The starting design was a nanobody (VHH) modelled against a glyoxalase-like domain-containing protein from Actinomycetes. All structures and effects on binding described here came from computational prediction, and none was measured. Residues are numbered sequentially along each chain, not by an antibody scheme.

Target sequence: MGLRVDLTLDTRDAVTLAAFWKLALGYEDEPPPAPFTTRDEWVASFGEDPDDAGGGGAWLRDPAGAGPRLVLLDVPEPKVAKNRLHLDIRVAAGPDPWQGITAKADELVAAGGSVQQVYPGHHIVMTDPEGNEFCVGN

Starting binder sequence: QVQLVESGGGLVQAGGSLRLSCVVSGSVTRILSMGWYRQAPGKQRELVAAIVLITGIEYVDSVKGRFTISKDNAKKTVYLQMNSLKPEDTADYFCNLALYGGIRENVWGQGTQVTVSS

Co-folded model of the target and the binder:
């Protein structure tokens, strides 16, 4: 095993984005370290001043253990420009790869995402509920 | 201004125990990690134990099962309980806070010496 990579995505609302990205990636919540029972308890355990405490966070993992951890952290700064790092969701190829891509995109629209650009037969550019850009392809 | 003050070091026989304390003063926010590092003479500073926001609680392999990091938020104190001490644990021990944001900052204490005699 070489290096291990975790991804962190800053957000104004980790709760909403966690629901979206669990669906998008097929990821699940990663439990906090013992003895904590919730991620809110874990975050609170850092002892930050209550007036200046950030929001919460979400820790998402690939149940298959193959993909990187995705951590969503509440931050006060809004998104102001196009992201320079995109995730590409690669749908497993089937007998009709384009139908698989459009089905996934439809699922994500129903979950609060938006279609930005369609490249028929190739991929679809989307945004999550906070406007973070990503792609669905194969 | 955030300051870290370590205490609890000293001379101890092999097999003994010590508890290091790190009192955090000042207002802190956006904590990425809280941890203990050590440096023996002529060696590089190495991580011993850390409580890391993203990854959880981490220990260097050589102290797993012997050392425990913990904290008491009411006292603003980070602890390192060191059991089954060995001469190779002899070092200066430093408390560290890492903060996240646009620019990552590290705050260090002045250190506390641990000497383990055989």

The binder sat over a short target helix, W42 to F46, with its flanking loop and nearby strands. In CDR1, V28, R30 and I31 made backbone hydrogen bonds with the target's acidic loop at E48 and D49, and R30 formed a salt bridge with target E77. Binder I31, M34, I51 and L53 gathered around target F46, while binder L53, I54 and Y100 covered the strand surface formed by target W59, V71 and L73. Framework N73 hydrogen-bonded to the backbone of the target helix.

The first variant changed G to Y at position 56, in CDR2, which per the model probably lowered affinity for the target sharply. The glycine had only grazed target P33 and W42, and with tyrosine the binder could not be placed reliably. Glycine takes up little room and permits backbone angles that other residues disfavor, so either crowding or a distorted loop may have been responsible.

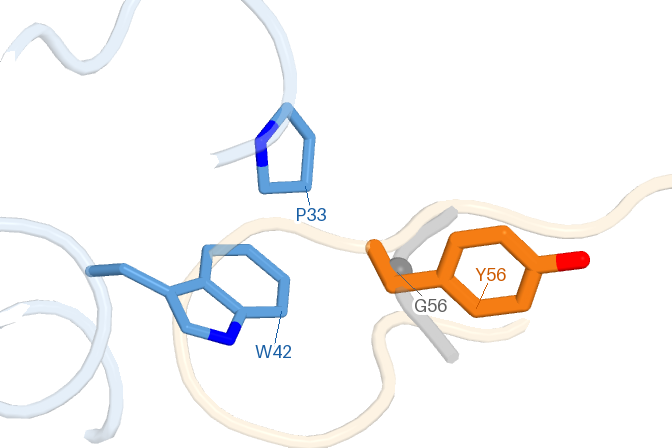
G to Y at binder position 56 is shown near target P33 and W42, with the old side chain in gray, the new one in orange and target residues in blue, as in all the close-ups. Throughout, dashed lines are the polar contacts of just the one model drawn; a bond that most other predictions lack is treated as absent in the text.

The binder was next changed by G to W at position 56, and what followed for predicted binding was severe impairment. The glycine's light touch on target P33 and W42 again gave way to an uncertain placement. Tryptophan could in principle stack against those rings, but there was apparently no room for it. The starting design remained the running best.

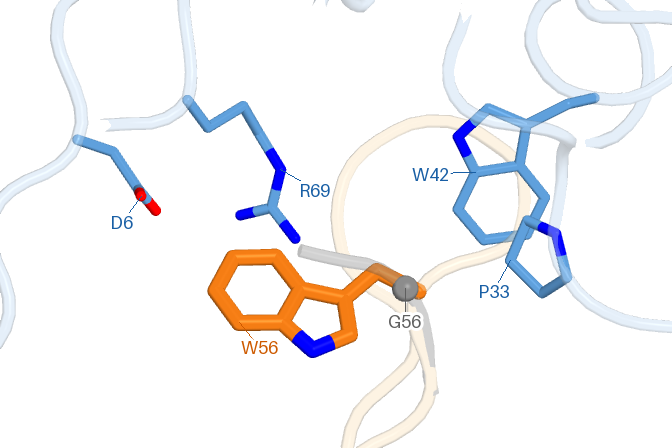
G to W at binder position 56 is shown with target D6, P33, W42 and R69.

Once L to M at position 53 was introduced in CDR2, the binder was expected to grip the target more tightly than the running best did. Leucine had rested against target F46, W59 and L73. Methionine kept F46 and W59 but exchanged L73 for V43 in the helix, and its backbone hydrogen-bonded to target R39 and W42 instead of W42 and W59. Its unbranched, flexible side chain may have fitted better between the helix and the aromatic rings. Elsewhere, binder V28 added a hydrogen bond to target D49, while R30 traded its salt bridge with target E77 for a bond to the backbone of D74. This variant became the running best.

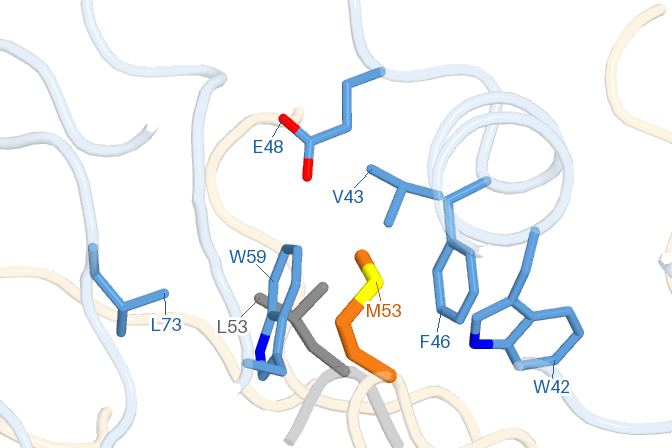
L to M at binder position 53 is shown with target W42, V43, F46, E48, W59 and L73.

A variant with M to G at position 53 was set against the running best, and its predicted binding was found to be far inferior. Methionine had lain against target V43, F46 and W59, whereas the glycine variant had no dependable binding position. Glycine can still make backbone hydrogen bonds, so the result suggested that this site needed a hydrophobic side chain to fill it.

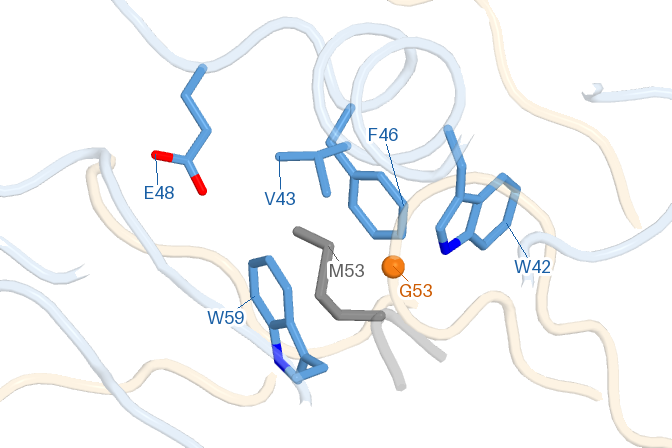
M to G at binder position 53 is shown with target W42, V43, F46, E48 and W59.

Changing I to Q at position 31, in CDR1, seemed to hurt modelled binding greatly. Glutamine still lay against target F46 and E48, but the backbone hydrogen bond that isoleucine had made to E48 disappeared, as did those from binder V28 and R30 to the acidic loop. New contacts from binder I54 to target W59 and V71 did not compensate. The branched, nonpolar isoleucine may have suited the F46 ring better and held CDR1 in register with that loop.

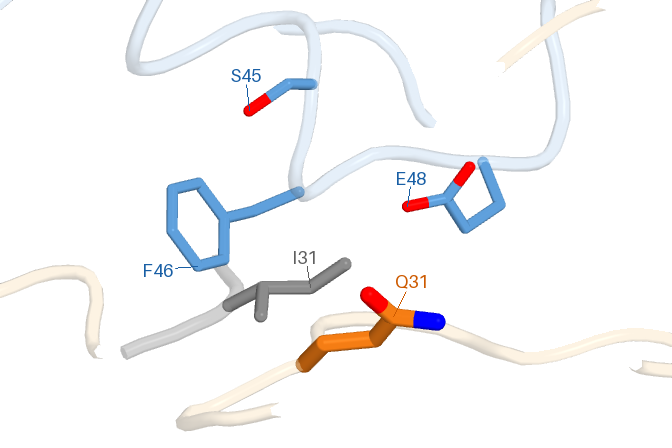
I to Q at binder position 31 is shown with target S45, F46 and E48.

Together, S to R at position 27 and V to P at position 28 probably caused a large drop in affinity, according to the model. Serine had only brushed target D49, and arginine formed a salt bridge with E48. Proline, however, kept none of valine's hydrogen bonds to D49. The binder shifted, and its R30 and I31 lost their backbone bonds to target E48. Proline lacks an amide hydrogen and restricts the backbone, which could have disturbed CDR1, but neither mutation was tested alone.

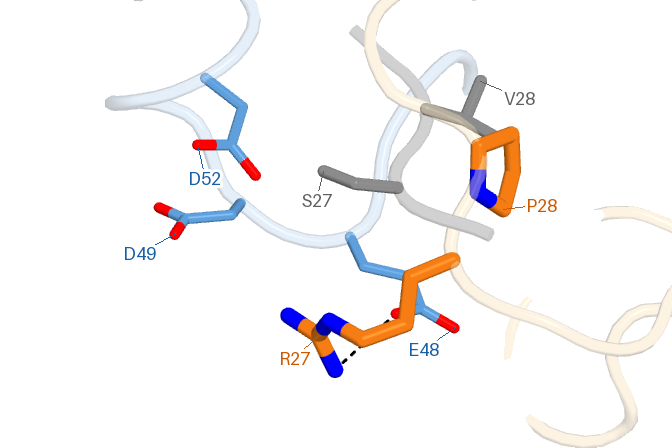
S to R at binder position 27 and V to P at position 28 are shown with target E48, D49 and D52.

The binder was then altered by L to I at position 32, in CDR1, and V to A at position 52, in CDR2. The predicted consequence was a steep loss of binding. L32 had made only marginal contact with target L73, and V52 with target W42 and F46, yet the variant could not be docked with any certainty. Such sparse contacts did not explain the result, although one or both mutations may have altered the shape of the loops.

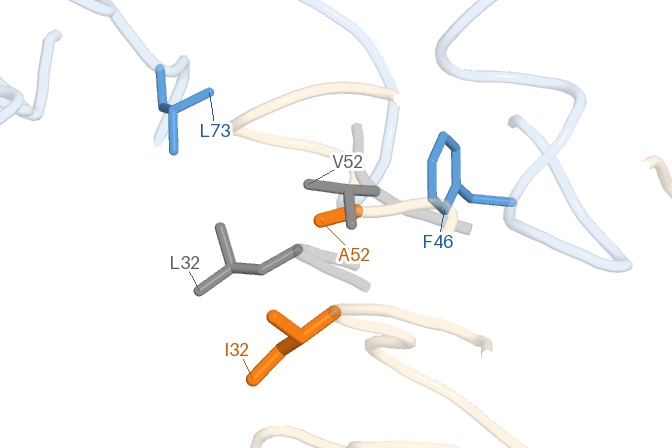
L to I at binder position 32 and V to A at position 52 are shown with target F46 and L73.

With I to Q at position 51, in CDR2, the binder was predicted to hold the target more firmly than the running best did. Glutamine preserved isoleucine's contacts with target W42 and F46 and added a hydrogen bond to S45. It appeared to suit this partly polar face of the helix, laying its methylene groups against the rings while its amide reached the serine. The backbones of binder M53 and T29's neighbors also rearranged their bonds: M53 and I54 switched from target R39 to W59, and R30 lost its bond to E48, while T29 settled against D49. The mutation was carried forward alongside M53.

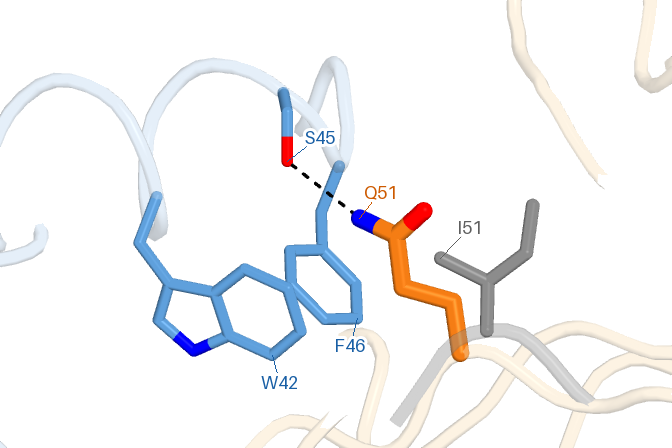
I to Q at binder position 51 is shown with target W42, S45 and F46.

When V to K at position 28 was compared with the running best, its computed binding was essentially indistinguishable. Valine had hydrogen-bonded to target D49 through its backbone, whereas lysine found no lasting partner despite the nearby acidic residues. Binder S27 and T29 also let go of D49, but Y100 in CDR3 gained contact with target P76 and a hydrogen bond to E77. These changes may have offset each other, suggesting that the D49 contacts were replaceable. Valine was retained.

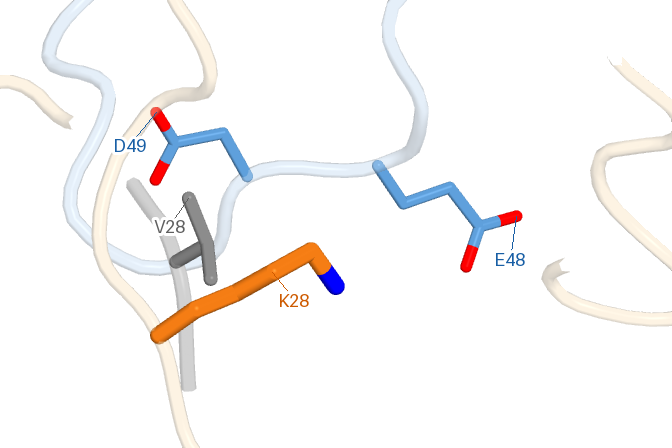
V to K at binder position 28 is shown with target E48 and D49.

Substituting Q to E at position 51 appeared to weaken predicted binding. Glutamate stayed against target W42 and F46 but lost the hydrogen bond to S45, and a restored backbone bond from binder R30 to target E48 did not make up for it. Glutamate is nearly the same shape as glutamine, so the likely causes were the missing amide donor and a negative charge placed beside aromatic rings on an already acidic target.

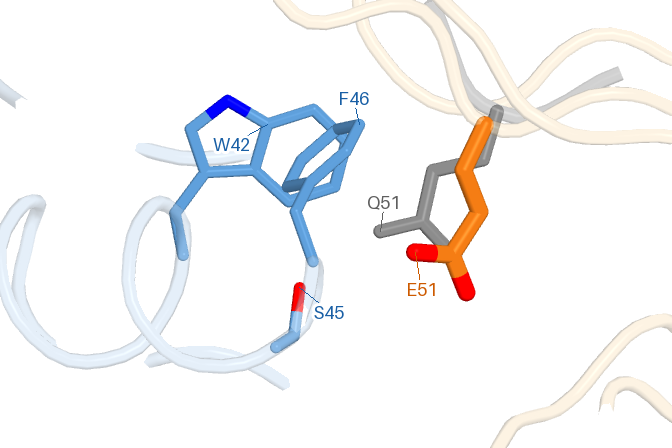
Q to E at binder position 51 is shown with target W42, S45 and F46.

In the model, combining I to A at position 31 with M to G at position 53 probably reduced affinity drastically. The original side chains had both touched target F46, with I31 also against E48 and M53 against V43 and W59. Without them, no trustworthy complex emerged. Glycine at position 53 had already been very damaging by itself, so the cost of the alanine could not be judged.

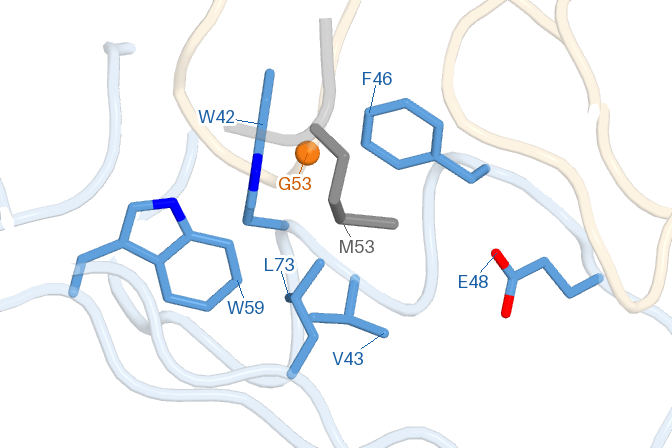
M to G at binder position 53 is shown with target W42, V43, F46, E48, W59 and L73.

Another variant carried G to K at position 56, and the modelled result was a major impairment of binding. Where glycine had skimmed target P33 and W42, lysine left the binder without a well-defined position. A flexible, charged side chain thus fared as the aromatic ones had, suggesting that the difficulty was not specific to rings.

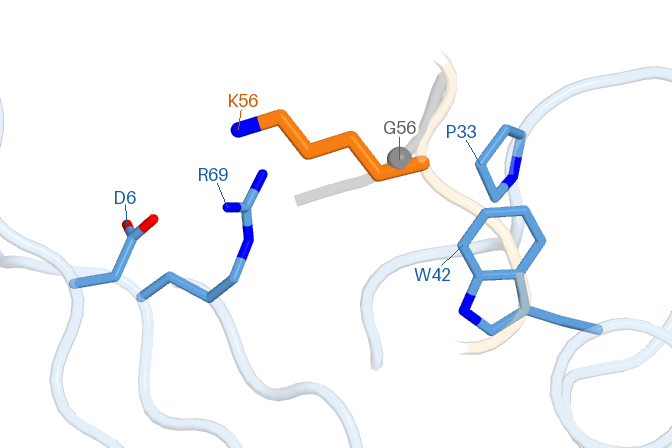
G to K at binder position 56 is shown with target D6, P33, W42 and R69.

After G to I at position 56, the binder was expected to grip the target far more loosely than the running best did. The slight contact with target P33 and W42 was again replaced by an unresolved placement. Aromatic, charged and aliphatic replacements had now behaved alike, consistent with a need for glycine's small size or backbone freedom.

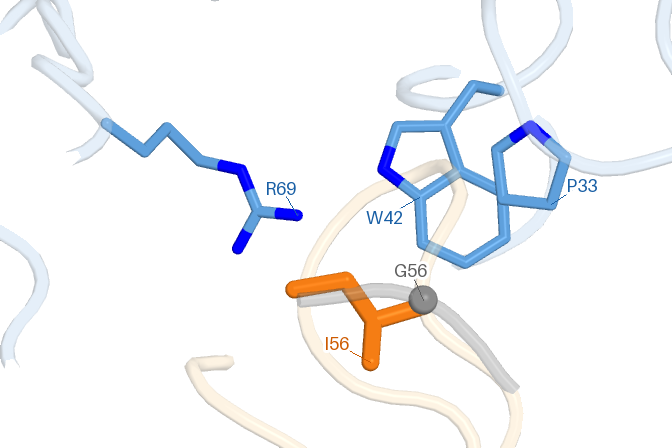
G to I at binder position 56 is shown with target P33, W42 and R69.

The variant with S to T at position 27 and R to S at position 30 was weighed against the running best, and its predicted binding was inferior. In the running best, S27 hydrogen-bonded to target D49 and R30 had regained its salt bridge with target E77. Neither replacement kept a stable contact, and binder V28 and T29 also came away from D49. Removing a long, positive side chain from this acidic region was a plausible cause, but its effect could not be separated from that of the threonine.

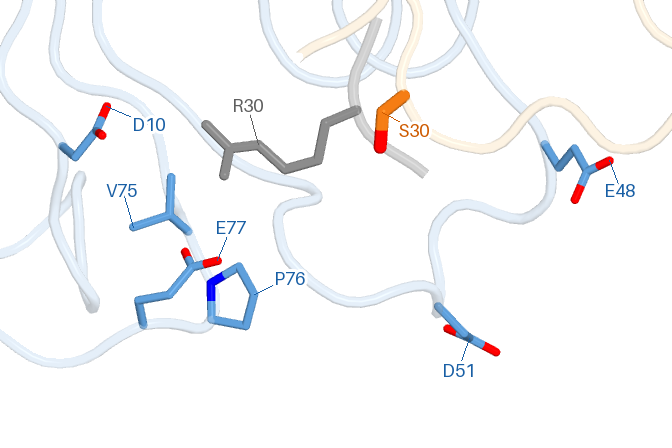
R to S at binder position 30 is shown with target D10, E48, D51, V75, P76 and E77.

Changing V to R at position 52 together with I to T at position 54 seemed to help computed binding. Arginine, like valine, made only glancing contact with target W42 and F46. Isoleucine had lain against target D6, T8 and V71, with a backbone hydrogen bond to W59. Threonine instead touched V71 and L73, and its backbone bonded to target R69. Binder R30 recovered its backbone bond to target E48, and G102 in CDR3 gained one to E77. The smaller threonine may have let CDR2 settle better on the strands, though neither mutation could be credited alone. Both were kept.

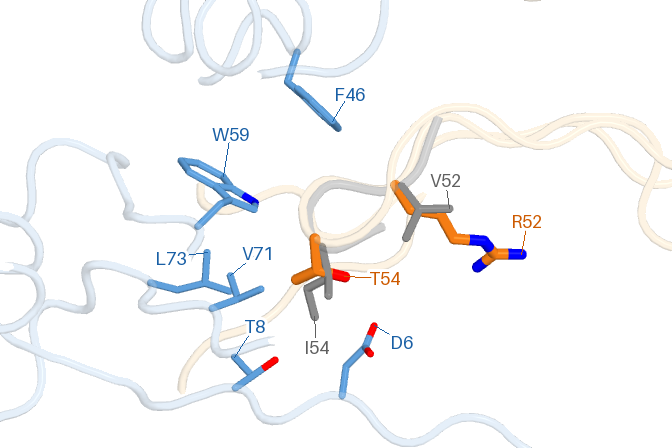
V to R at binder position 52 and I to T at position 54 are shown with target D6, T8, F46, W59, V71 and L73.

This last variant was the best overall, differing from the start by I to Q at position 51, V to R at 52, L to M at 53 and I to T at 54. It was predicted to bind far better than the starting design, and its interface was modelled with confidence.

Final binder sequence: QVQLVESGGGLVQAGGSLRLSCVVSGSVTRILSMGWYRQAPGKQRELVAAQRMTTGIEYVDSVKGRFTISKDNAKKTVYLQMNSLKPEDTADYFCNLALYGGIRENVWGQGTQVTVSS

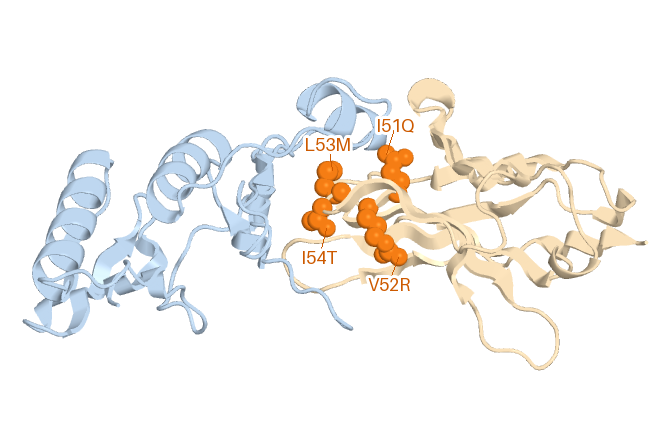
The final complex is shown with the target in pale blue, the binder in pale orange and the side chains that differ from the start as orange spheres.

The predictions favored a binder that enclosed target F46 and its aromatic neighbors W42 and W59. That meant a hydrophobic side chain at binder position 53, preferably methionine, isoleucine at 31, and a neutral amide at 51 able to reach target S45. Threonine at 54, against target V71 and L73, was favored in combination with arginine at 52. Around this core, the best design met the target's acidic loop with CDR1 backbone hydrogen bonds and with salt bridges from binder R30 to target D51 and from framework K76 to target D49, while binder Y100 covered target L73 and V75.

The predictions argued against replacing glycine at binder position 56 with a bulky residue, removing the side chain at 53, or placing glutamine at 31 or glutamate at 51. They also disfavored the paired mutations tried at 27 and 28, at 27 and 30, and at 32 and 52. Adding positive charge near the acidic loop was not enough by itself, and even positions with little target contact could not be assumed free to change.